The target is the very short patch repair endonuclease from Alphaproteobacteria.

Target sequence: MDTLDPARRSALMGRIRGVDTGPEMAVRRAAHRLGYRFRLHRRSLPGRPDLVFPSRRAAIFVHGCFWHRHEGCSKASTPKTRVEFWQAKFARNVERDAQVQERLATAGWRVLVIWECETARAGEIDRILVGFLGPRGLGRPPRPPTDAHP

Starting minibinder: MSMGEALRQLLSPREFRQLRRIVRGERVSIRAIERQIRVLRRKARQVDSIFERQVLRLATRVAKVALFRAKQ

Structure prediction before any mutation:
């Protein structure tokens, strides 16, 4: 049984989430360097996307490959024990992802998922962002990094 | 554009209707779900657009949930 009480566990998780490293930060830094304006999230949007681009009506999720079941990815292996337990968890995540993305699309938002495995390759984030968002365009220099926070 | 609108453009009318039945939980045989998953995967490999590919792969993930449930 977990020895941490629920309030202490919740506070710990909040502190961990307050420091965004790895995949989410890589995407934020790339979007900023490329010159896109974004917010980190809006509470009114389904699923609280990791990046929100209001002027482009676009939202981006940065998904862990295992939990969100990245199709065709080695990081999305299926556990061989407790199969029903794991499949029930995966089904809940997949159905929630579909519902969230459909609600955003119905509200007029374009939605992109960037997978964690895609954030590790040089230049891949840039290519994905430009392909989805379009050119920032105009050849202007990137803004200073401090604009990346909300 | 909704994901449903995108899928309607990417799939034939028969393929789209079958996917809708699967997603809605209507009675569909295991073999029919398996065929639909193969269709979705094939089309995802064929499209050039990242957006189109992601819509098809999300539909595949949803169909796989339906397949697991149909097999119990």

Every structure and effect described here is predicted, and none comes from a measurement.

## Trial 1: F51Y+R69H

The starting design is the first reference, and both replacements sit in its helix 4. Phe51 only grazes target Val111, while Arg69 forms a salt bridge with target Glu95. What happens to predicted binding with F51Y+R69H is that it drops sharply. The variant has no reliable placement on the target, so there are no new contacts to read. The salt bridge is the natural suspect, but this trial cannot separate the two changes.

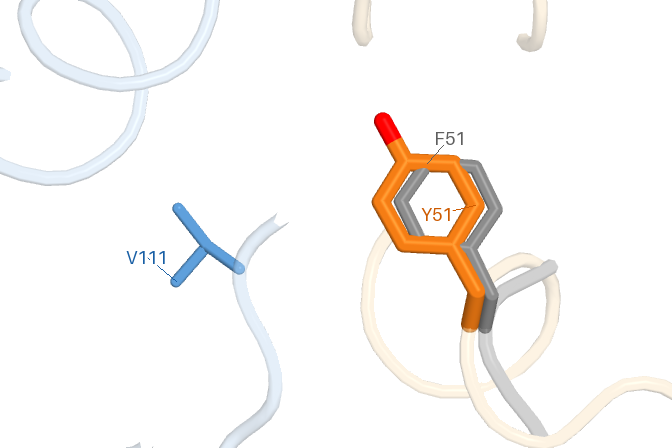
F51Y near target Val111, overlaid on the reference pose, with the old side chain gray, the new one orange and target residues blue. In every panel, a dashed line is a polar contact in that particular model; the text goes by what most predictions agree on, which may be fewer bonds.

## Trial 2: R69H

Here the binder's Arg69, partner of target Glu95, is replaced alone. Assessed this way, the binder is predicted to underperform the reference by a wide margin. Its position is again uncertain, so R69H is enough to cause a large loss. Histidine is shorter than arginine and mostly uncharged at neutral pH, which probably leaves it unable to pair with the glutamate.

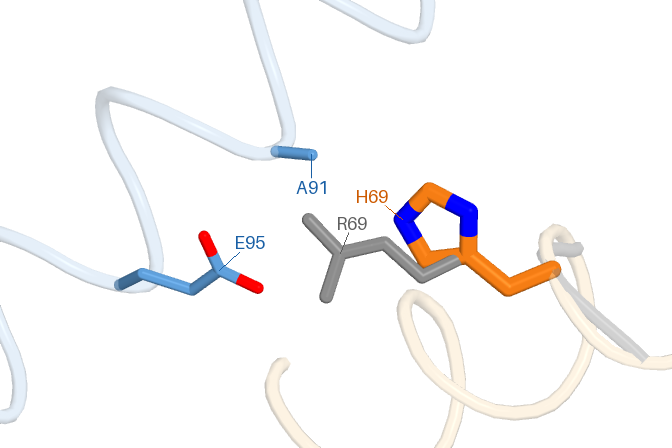
R69H overlaid on the reference pose, with target Ala91 and Glu95.

## Trial 3: L58Y

Leu58, in the binder's helix 4, rests against Ala98 and Gln101 on a target helix. If you make L58Y in this binder, modelled binding falls steeply. No convincing complex emerges. A likely explanation is that the space between the helices cannot take a large, rigid ring with a polar tip.

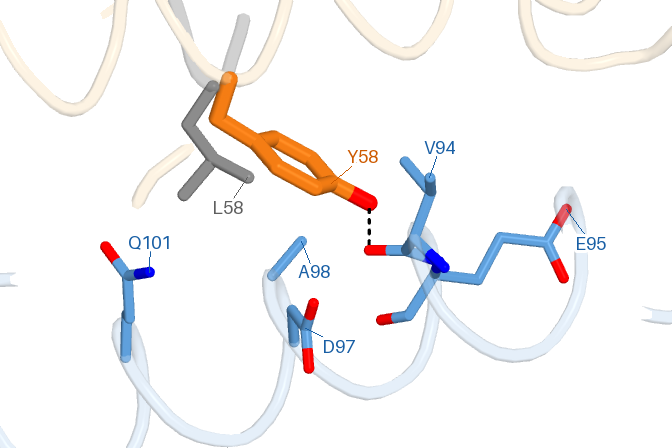
L58Y among target Val94, Asp97, Ala98 and Gln101.

## Trial 4: Q54K

One turn earlier, the binder's Gln54 lies against Val113 in a target strand and hydrogen-bonds to its backbone. With Q54K present, the binder's hold is expected to loosen greatly. The bound arrangement is left unresolved. Glutamine's amide can both donate and accept hydrogen bonds, whereas lysine only donates and carries a charge that is costly to bury, so it is probably a poor match for this backbone.

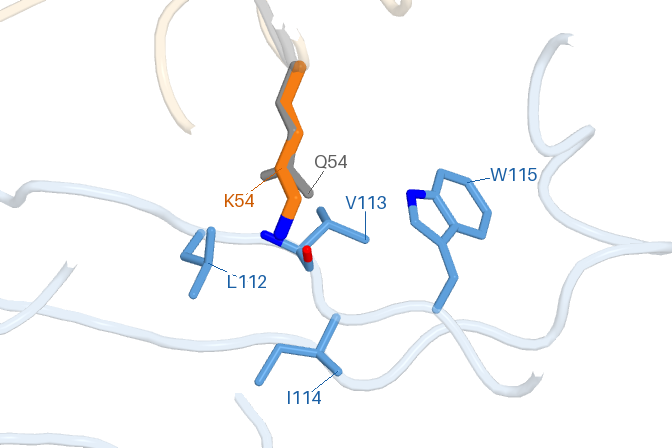
Q54K overlaid on the reference pose, beside target Leu112, Val113, Ile114 and Trp115.

## Trial 5: F68L

Phe68, near the end of the binder's helix 4, leans on target Glu84 and Gln87. The thing to note on F68L is that computed binding goes down. Leu68 still meets Gln87 but no longer Glu84. Leucine may cover this polar patch less well than a flat ring, with no side-chain hydrogen bond to offer in exchange.

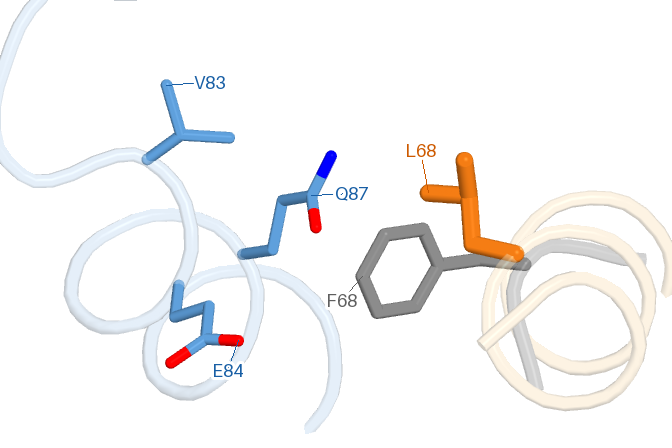
F68L with target Val83, Glu84 and Gln87.

## Trial 6: I50R

Ile50, early in the binder's helix 4, makes a hydrophobic contact with target Ile128. The I50R variant is predicted to bind far less avidly than the reference. It cannot be placed with any certainty, presumably because a long, charged side chain now faces a nonpolar spot. The starting design remains the reference.

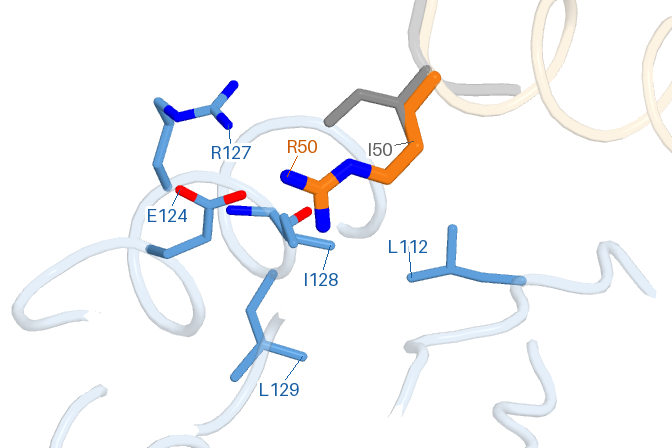
I50R overlaid on the reference pose, near target Leu112, Glu124, Arg127 and Ile128.

## Trial 7: S2F+L58M

Ser2, in the binder's N-terminal loop, only brushes target Glu102 and Ala105, and binder Leu58 sits against target Ala98 and Gln101. What happens with S2F+L58M is that predicted binding goes up, and both replacements enter the reference.

Phe2 lies across target Gln101, Glu102 and Ala105, with a backbone hydrogen bond to Glu102, while binder Met3 gives up its packing against Gln101 and Glu102. Met58 contacts target Asp97 and Ala98. The ring may cover more surface, and flexible methionine may settle well between the helices, but neither can be credited individually.

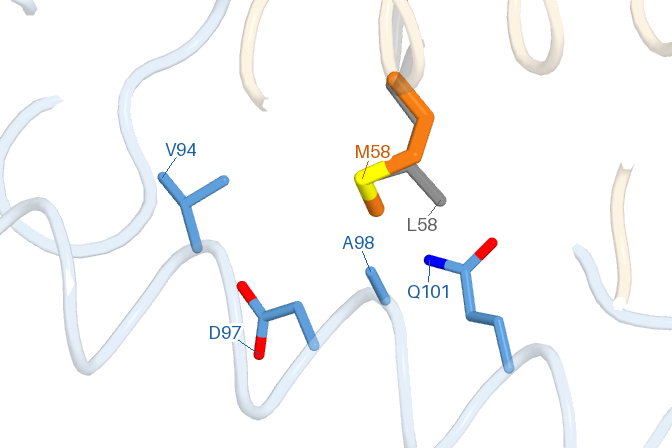
L58M with target Val94, Asp97, Ala98 and Gln101.

## Trial 8: F68V

In the new reference, binder Phe68 still lies against target Glu84 and Gln87. Assessed with F68V, the binder is predicted to fall far short of the reference. There is no dependable complex to inspect. Valine has less reach than leucine, likewise lacks a polar group, and is less comfortable in a helix because it branches next to the backbone. Any of these could contribute.

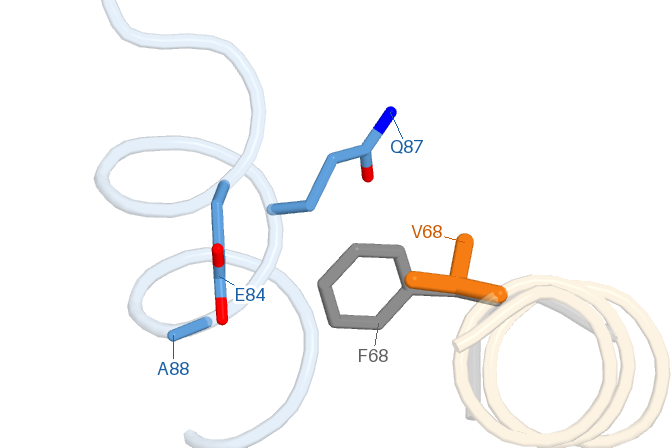
F68V overlaid on the reference pose, with target Glu84, Gln87 and Ala88.

## Trial 9: M58A

The binder's Met58 touches target Asp97 and Ala98. If you make M58A, computed binding goes down a long way. The binder loses its well-defined position, probably because a methyl group leaves a gap between the helices. Taken with L58Y, this suggests a size window that admits leucine and methionine but excludes alanine and tyrosine.

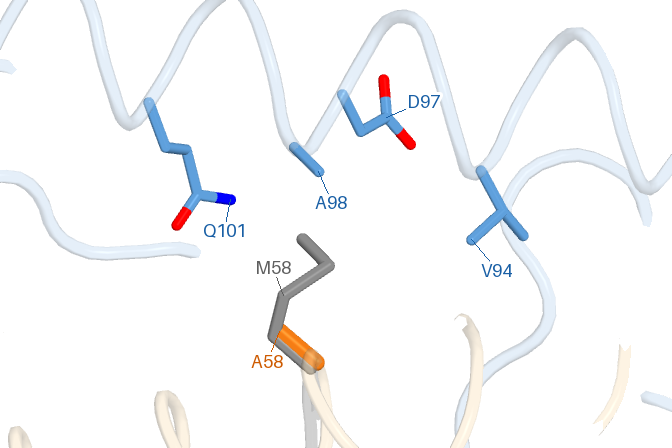
M58A overlaid on the reference pose, facing target Val94, Asp97, Ala98 and Gln101.

## Trial 10: Q54M

This replacement returns to binder Gln54, which both touches target Val113 and hydrogen-bonds to its backbone. With Q54M in place, the modelled hold on the target loosens severely. No trustworthy arrangement results. Methionine is about the size of glutamine but has no amide, so this and Q54K both point to the hydrogen bond as the important feature.

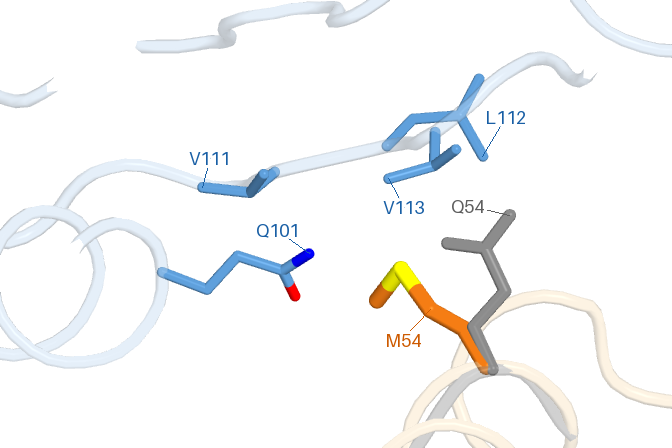
Q54M overlaid on the reference pose, near target Gln101, Val111, Leu112 and Val113.

## Trial 11: F2Y+F68L

Binder Phe2 covers target Gln101, Glu102 and Ala105 and has a backbone hydrogen bond to Glu102, while binder Phe68 meets target Glu84 and Gln87. Note on F2Y+F68L: predicted binding goes down. Tyr2 keeps only a faint contact with Glu102, and Leu68 retains just Gln87. Since F68L was already unfavorable alone, the cost of F2Y is unclear, although its lost contacts suggest that the hydroxyl does not help.

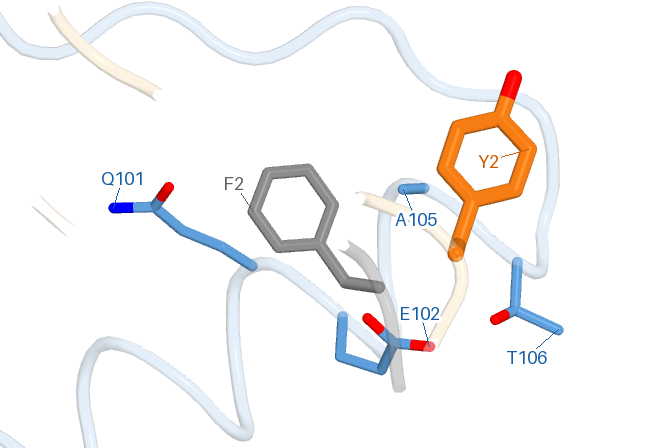
F2Y with target Gln101, Glu102, Ala105 and Thr106.

## Trial 12: K64E+F68H

Lys64, on the binder's helix 4, forms a salt bridge with Glu71 in a target loop. A turn later, binder Phe68 rests on target Glu84 and Gln87. The K64E+F68H variant is expected to bind much less avidly than the reference, and its placement becomes unreliable. Putting a negative charge opposite Glu71 is a plausible cause, but histidine at position 68 is never tried alone and may share the blame.

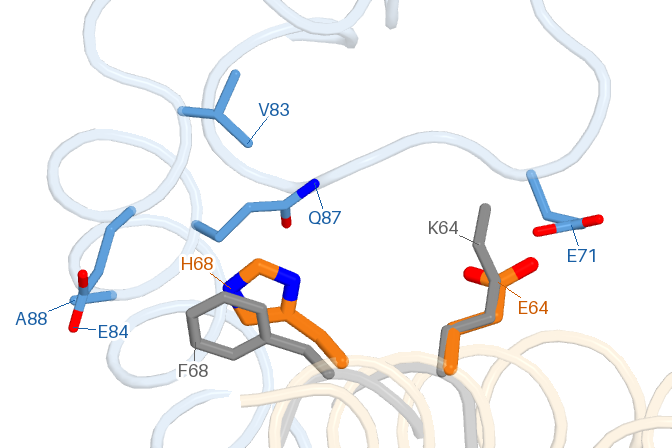
K64E+F68H overlaid on the reference pose, with target Glu71, Glu84 and Gln87.

## Trial 13: V62L

Val62, in the binder's helix 4, is only just within reach of target Val94 and Ala98. What happens to modelled binding with V62L is that it rises substantially, and the replacement is carried forward.

Leu62 sits against target Val94, Glu95 and Ala98. Its extra carbon probably fills space that valine left open, burying more nonpolar surface next to binder Met58. Leucine also favors helices more than valine does. As this is a single replacement, the gain belongs to position 62.

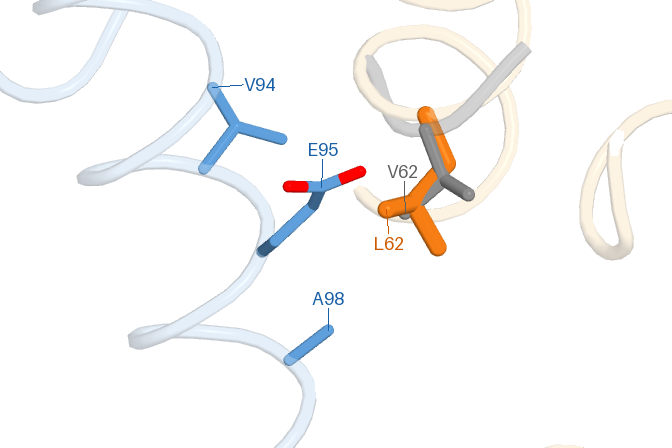
V62L with target Val94, Glu95 and Ala98.

## Trial 14: E5Q

Glu5, in the binder's helix 1, has no lasting contact with the target. Assessed with E5Q, the binder is predicted to perform like the reference, which stays unchanged. Gln5 finds no consistent partner either, so the charge here seems to matter little.

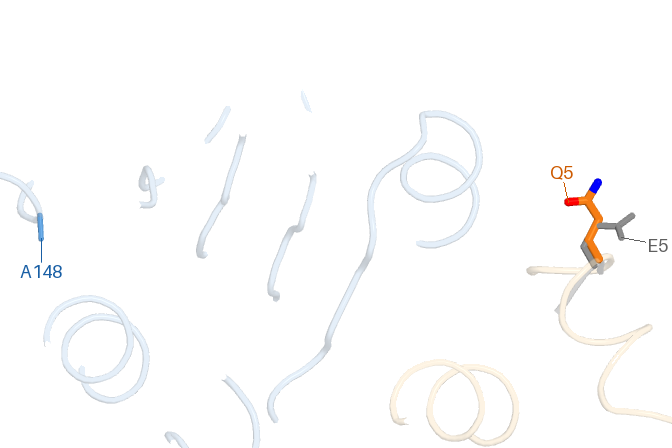
E5Q with target Ala148.

## Trial 15: F51Y

Binder Phe51, which skims target Val111, is now replaced by itself. If you make F51Y, predicted binding stays about where it was, and the replacement is not kept. Tyr51 touches Val111 just as lightly, and binder Ile50 picks up a contact with target Ile128 to no evident benefit. The hydroxyl probably has room at the interface's edge, which fits with R69H driving the loss in trial 1.

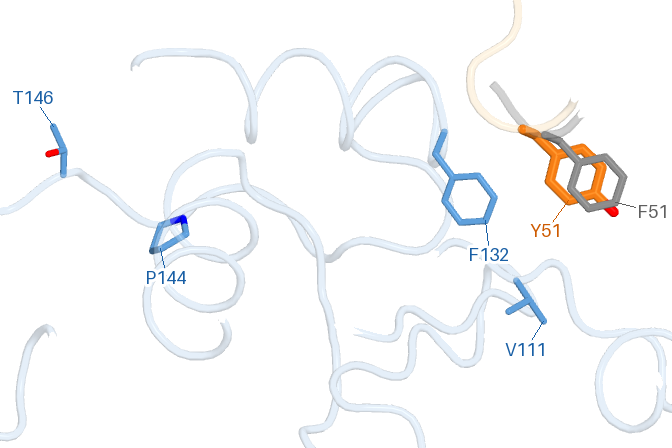
F51Y with target Val111, Phe132, Pro144 and Thr146.

## Trial 16: R57Q

Arg57, in the binder's helix 4, lies against target Glu71 without forming a salt bridge. Provided R57Q is present, the binder's hold is predicted to tighten, and this variant becomes the reference.

Gln57 also lies against Glu71, and binder Phe2 loses its contact with target Gln101, so the contacts do not explain the gain. One possibility is that Arg57 added surplus positive charge at a glutamate already paired with binder Arg41 and Lys64.

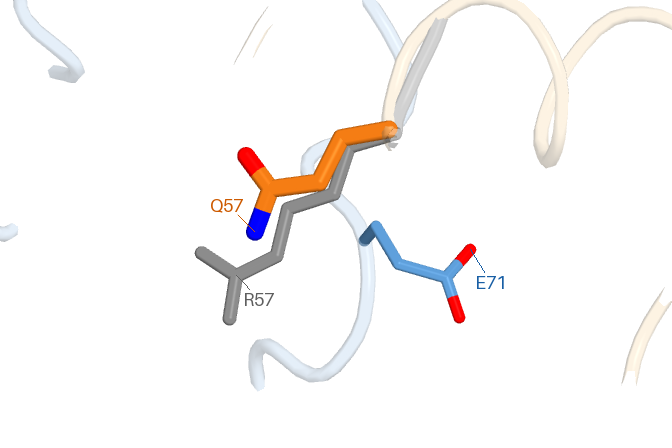
R57Q beside target Glu71.

## Trial 17: R8K+F51Y

In this reference, neither binder Arg8 in helix 1 nor binder Phe51 keeps a consistent contact with the target. The note on R8K+F51Y is that computed binding stays put, so neither is adopted. Lys8 has no regular partner, and Tyr51 merely grazes target Val111. Both are conservative changes at positions that appear to contribute little.

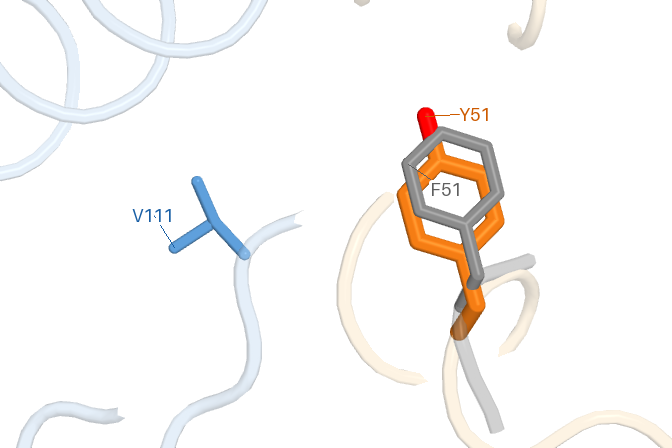
F51Y beside target Val111.

## Trial 18: R41A+F68N

Arg41 reaches from the binder's helix 3 to form a salt bridge with target Glu71, and binder Phe68 covers target Glu84 and Gln87. The R41A+F68N variant is expected to bind about as well as the reference, and it is not carried forward.

Ala41 is out of regular contact, but binder Arg61 now lies against Glu71, and Asn68 both touches and hydrogen-bonds to Gln87. That bond, unavailable to leucine or valine, may make up for the missing ring. The Arg41 salt bridge looks dispensable in this combination, though opposing effects of the two replacements could be cancelling.

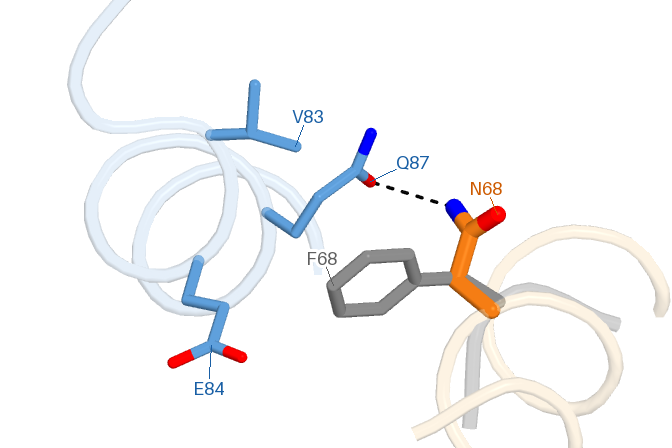
F68N with target Val83, Glu84 and Gln87.

## Trial 19: F68Y

This replacement adds a hydroxyl to binder Phe68, the ring against target Glu84 and Gln87. What happens to predicted binding with F68Y is that it holds roughly level, so the reference keeps phenylalanine. Tyr68 rests on Gln87 alone, as Leu68 did. Losing Glu84 therefore seems insufficient to explain leucine's result, and the way a side chain meets Gln87 may matter more, although these variants have different backgrounds.

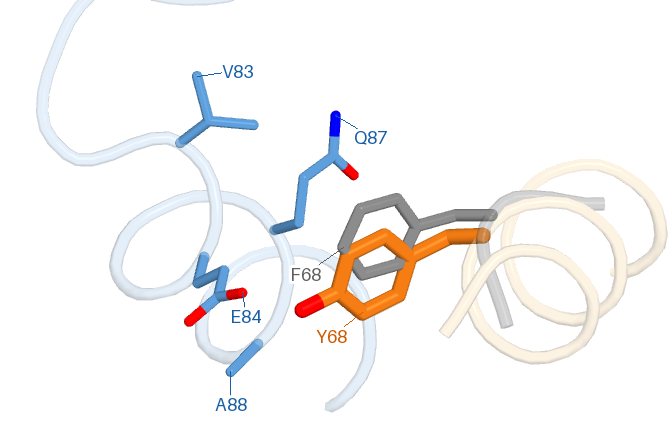
F68Y with target Val83, Glu84, Gln87 and Ala88.

## The final design and what the target wants

The best design overall is the one from trial 16. It carries S2F+R57Q+L58M+V62L and is predicted to bind far better than the start, with a confidently modelled interface.

Final sequence: MFMGEALRQLLSPREFRQLRRIVRGERVSIRAIERQIRVLRRKARQVDSIFERQVLQMATRLAKVALFRAKQ

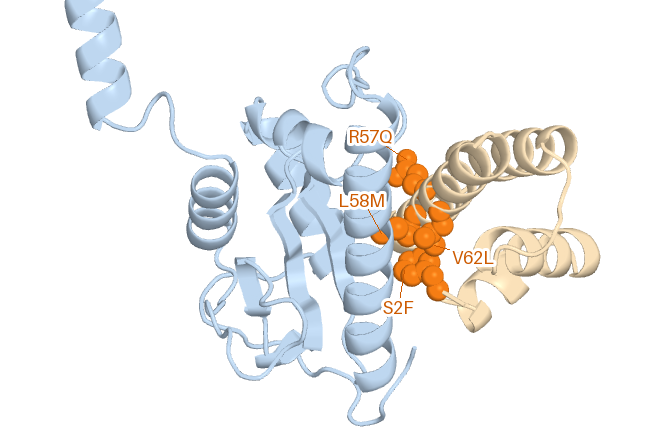
The whole final complex, with the target pale blue, the binder pale orange and the side chains that differ from the start as orange spheres.

The predictions favor a binder whose helix 4 presents medium-sized nonpolar side chains to the target helix around Val94 and Ala98. Leucine at binder position 62 gives the largest gain. Position 58 suits methionine or leucine, with tyrosine and alanine both strongly disfavored. Binder Arg61 and Val65 also meet Val94, but neither is varied. Binder position 50, which contacts target Leu112 in the final complex, does much better as isoleucine than as arginine.

Around that core, the predictions favor specific polar partners: binder Gln54 for the backbone of target Val113, and binder Arg69 for target Glu95. Binder Lys64 opposite target Glu71 is probably worth keeping too, though its reversal is tested only in a pair. Extra positive charge there is not automatically useful, since binder position 57 does better as glutamine than as arginine.

At the edges, binder position 68 accepts phenylalanine or tyrosine against target Gln87, and possibly a hydrogen-bonding asparagine, while leucine and valine are best avoided. Binder Phe2 may help, but its contacts shift: in the final complex it rests on target Ala98, with binder Met3 covering target Gln101 and Ala105. Binder positions 5, 8 and 51 tolerate the conservative replacements tried. Above all, the predictions favor filling the space between the helices without crowding it, while leaving the binder's Gln54 hydrogen bond and Arg69 salt bridge intact.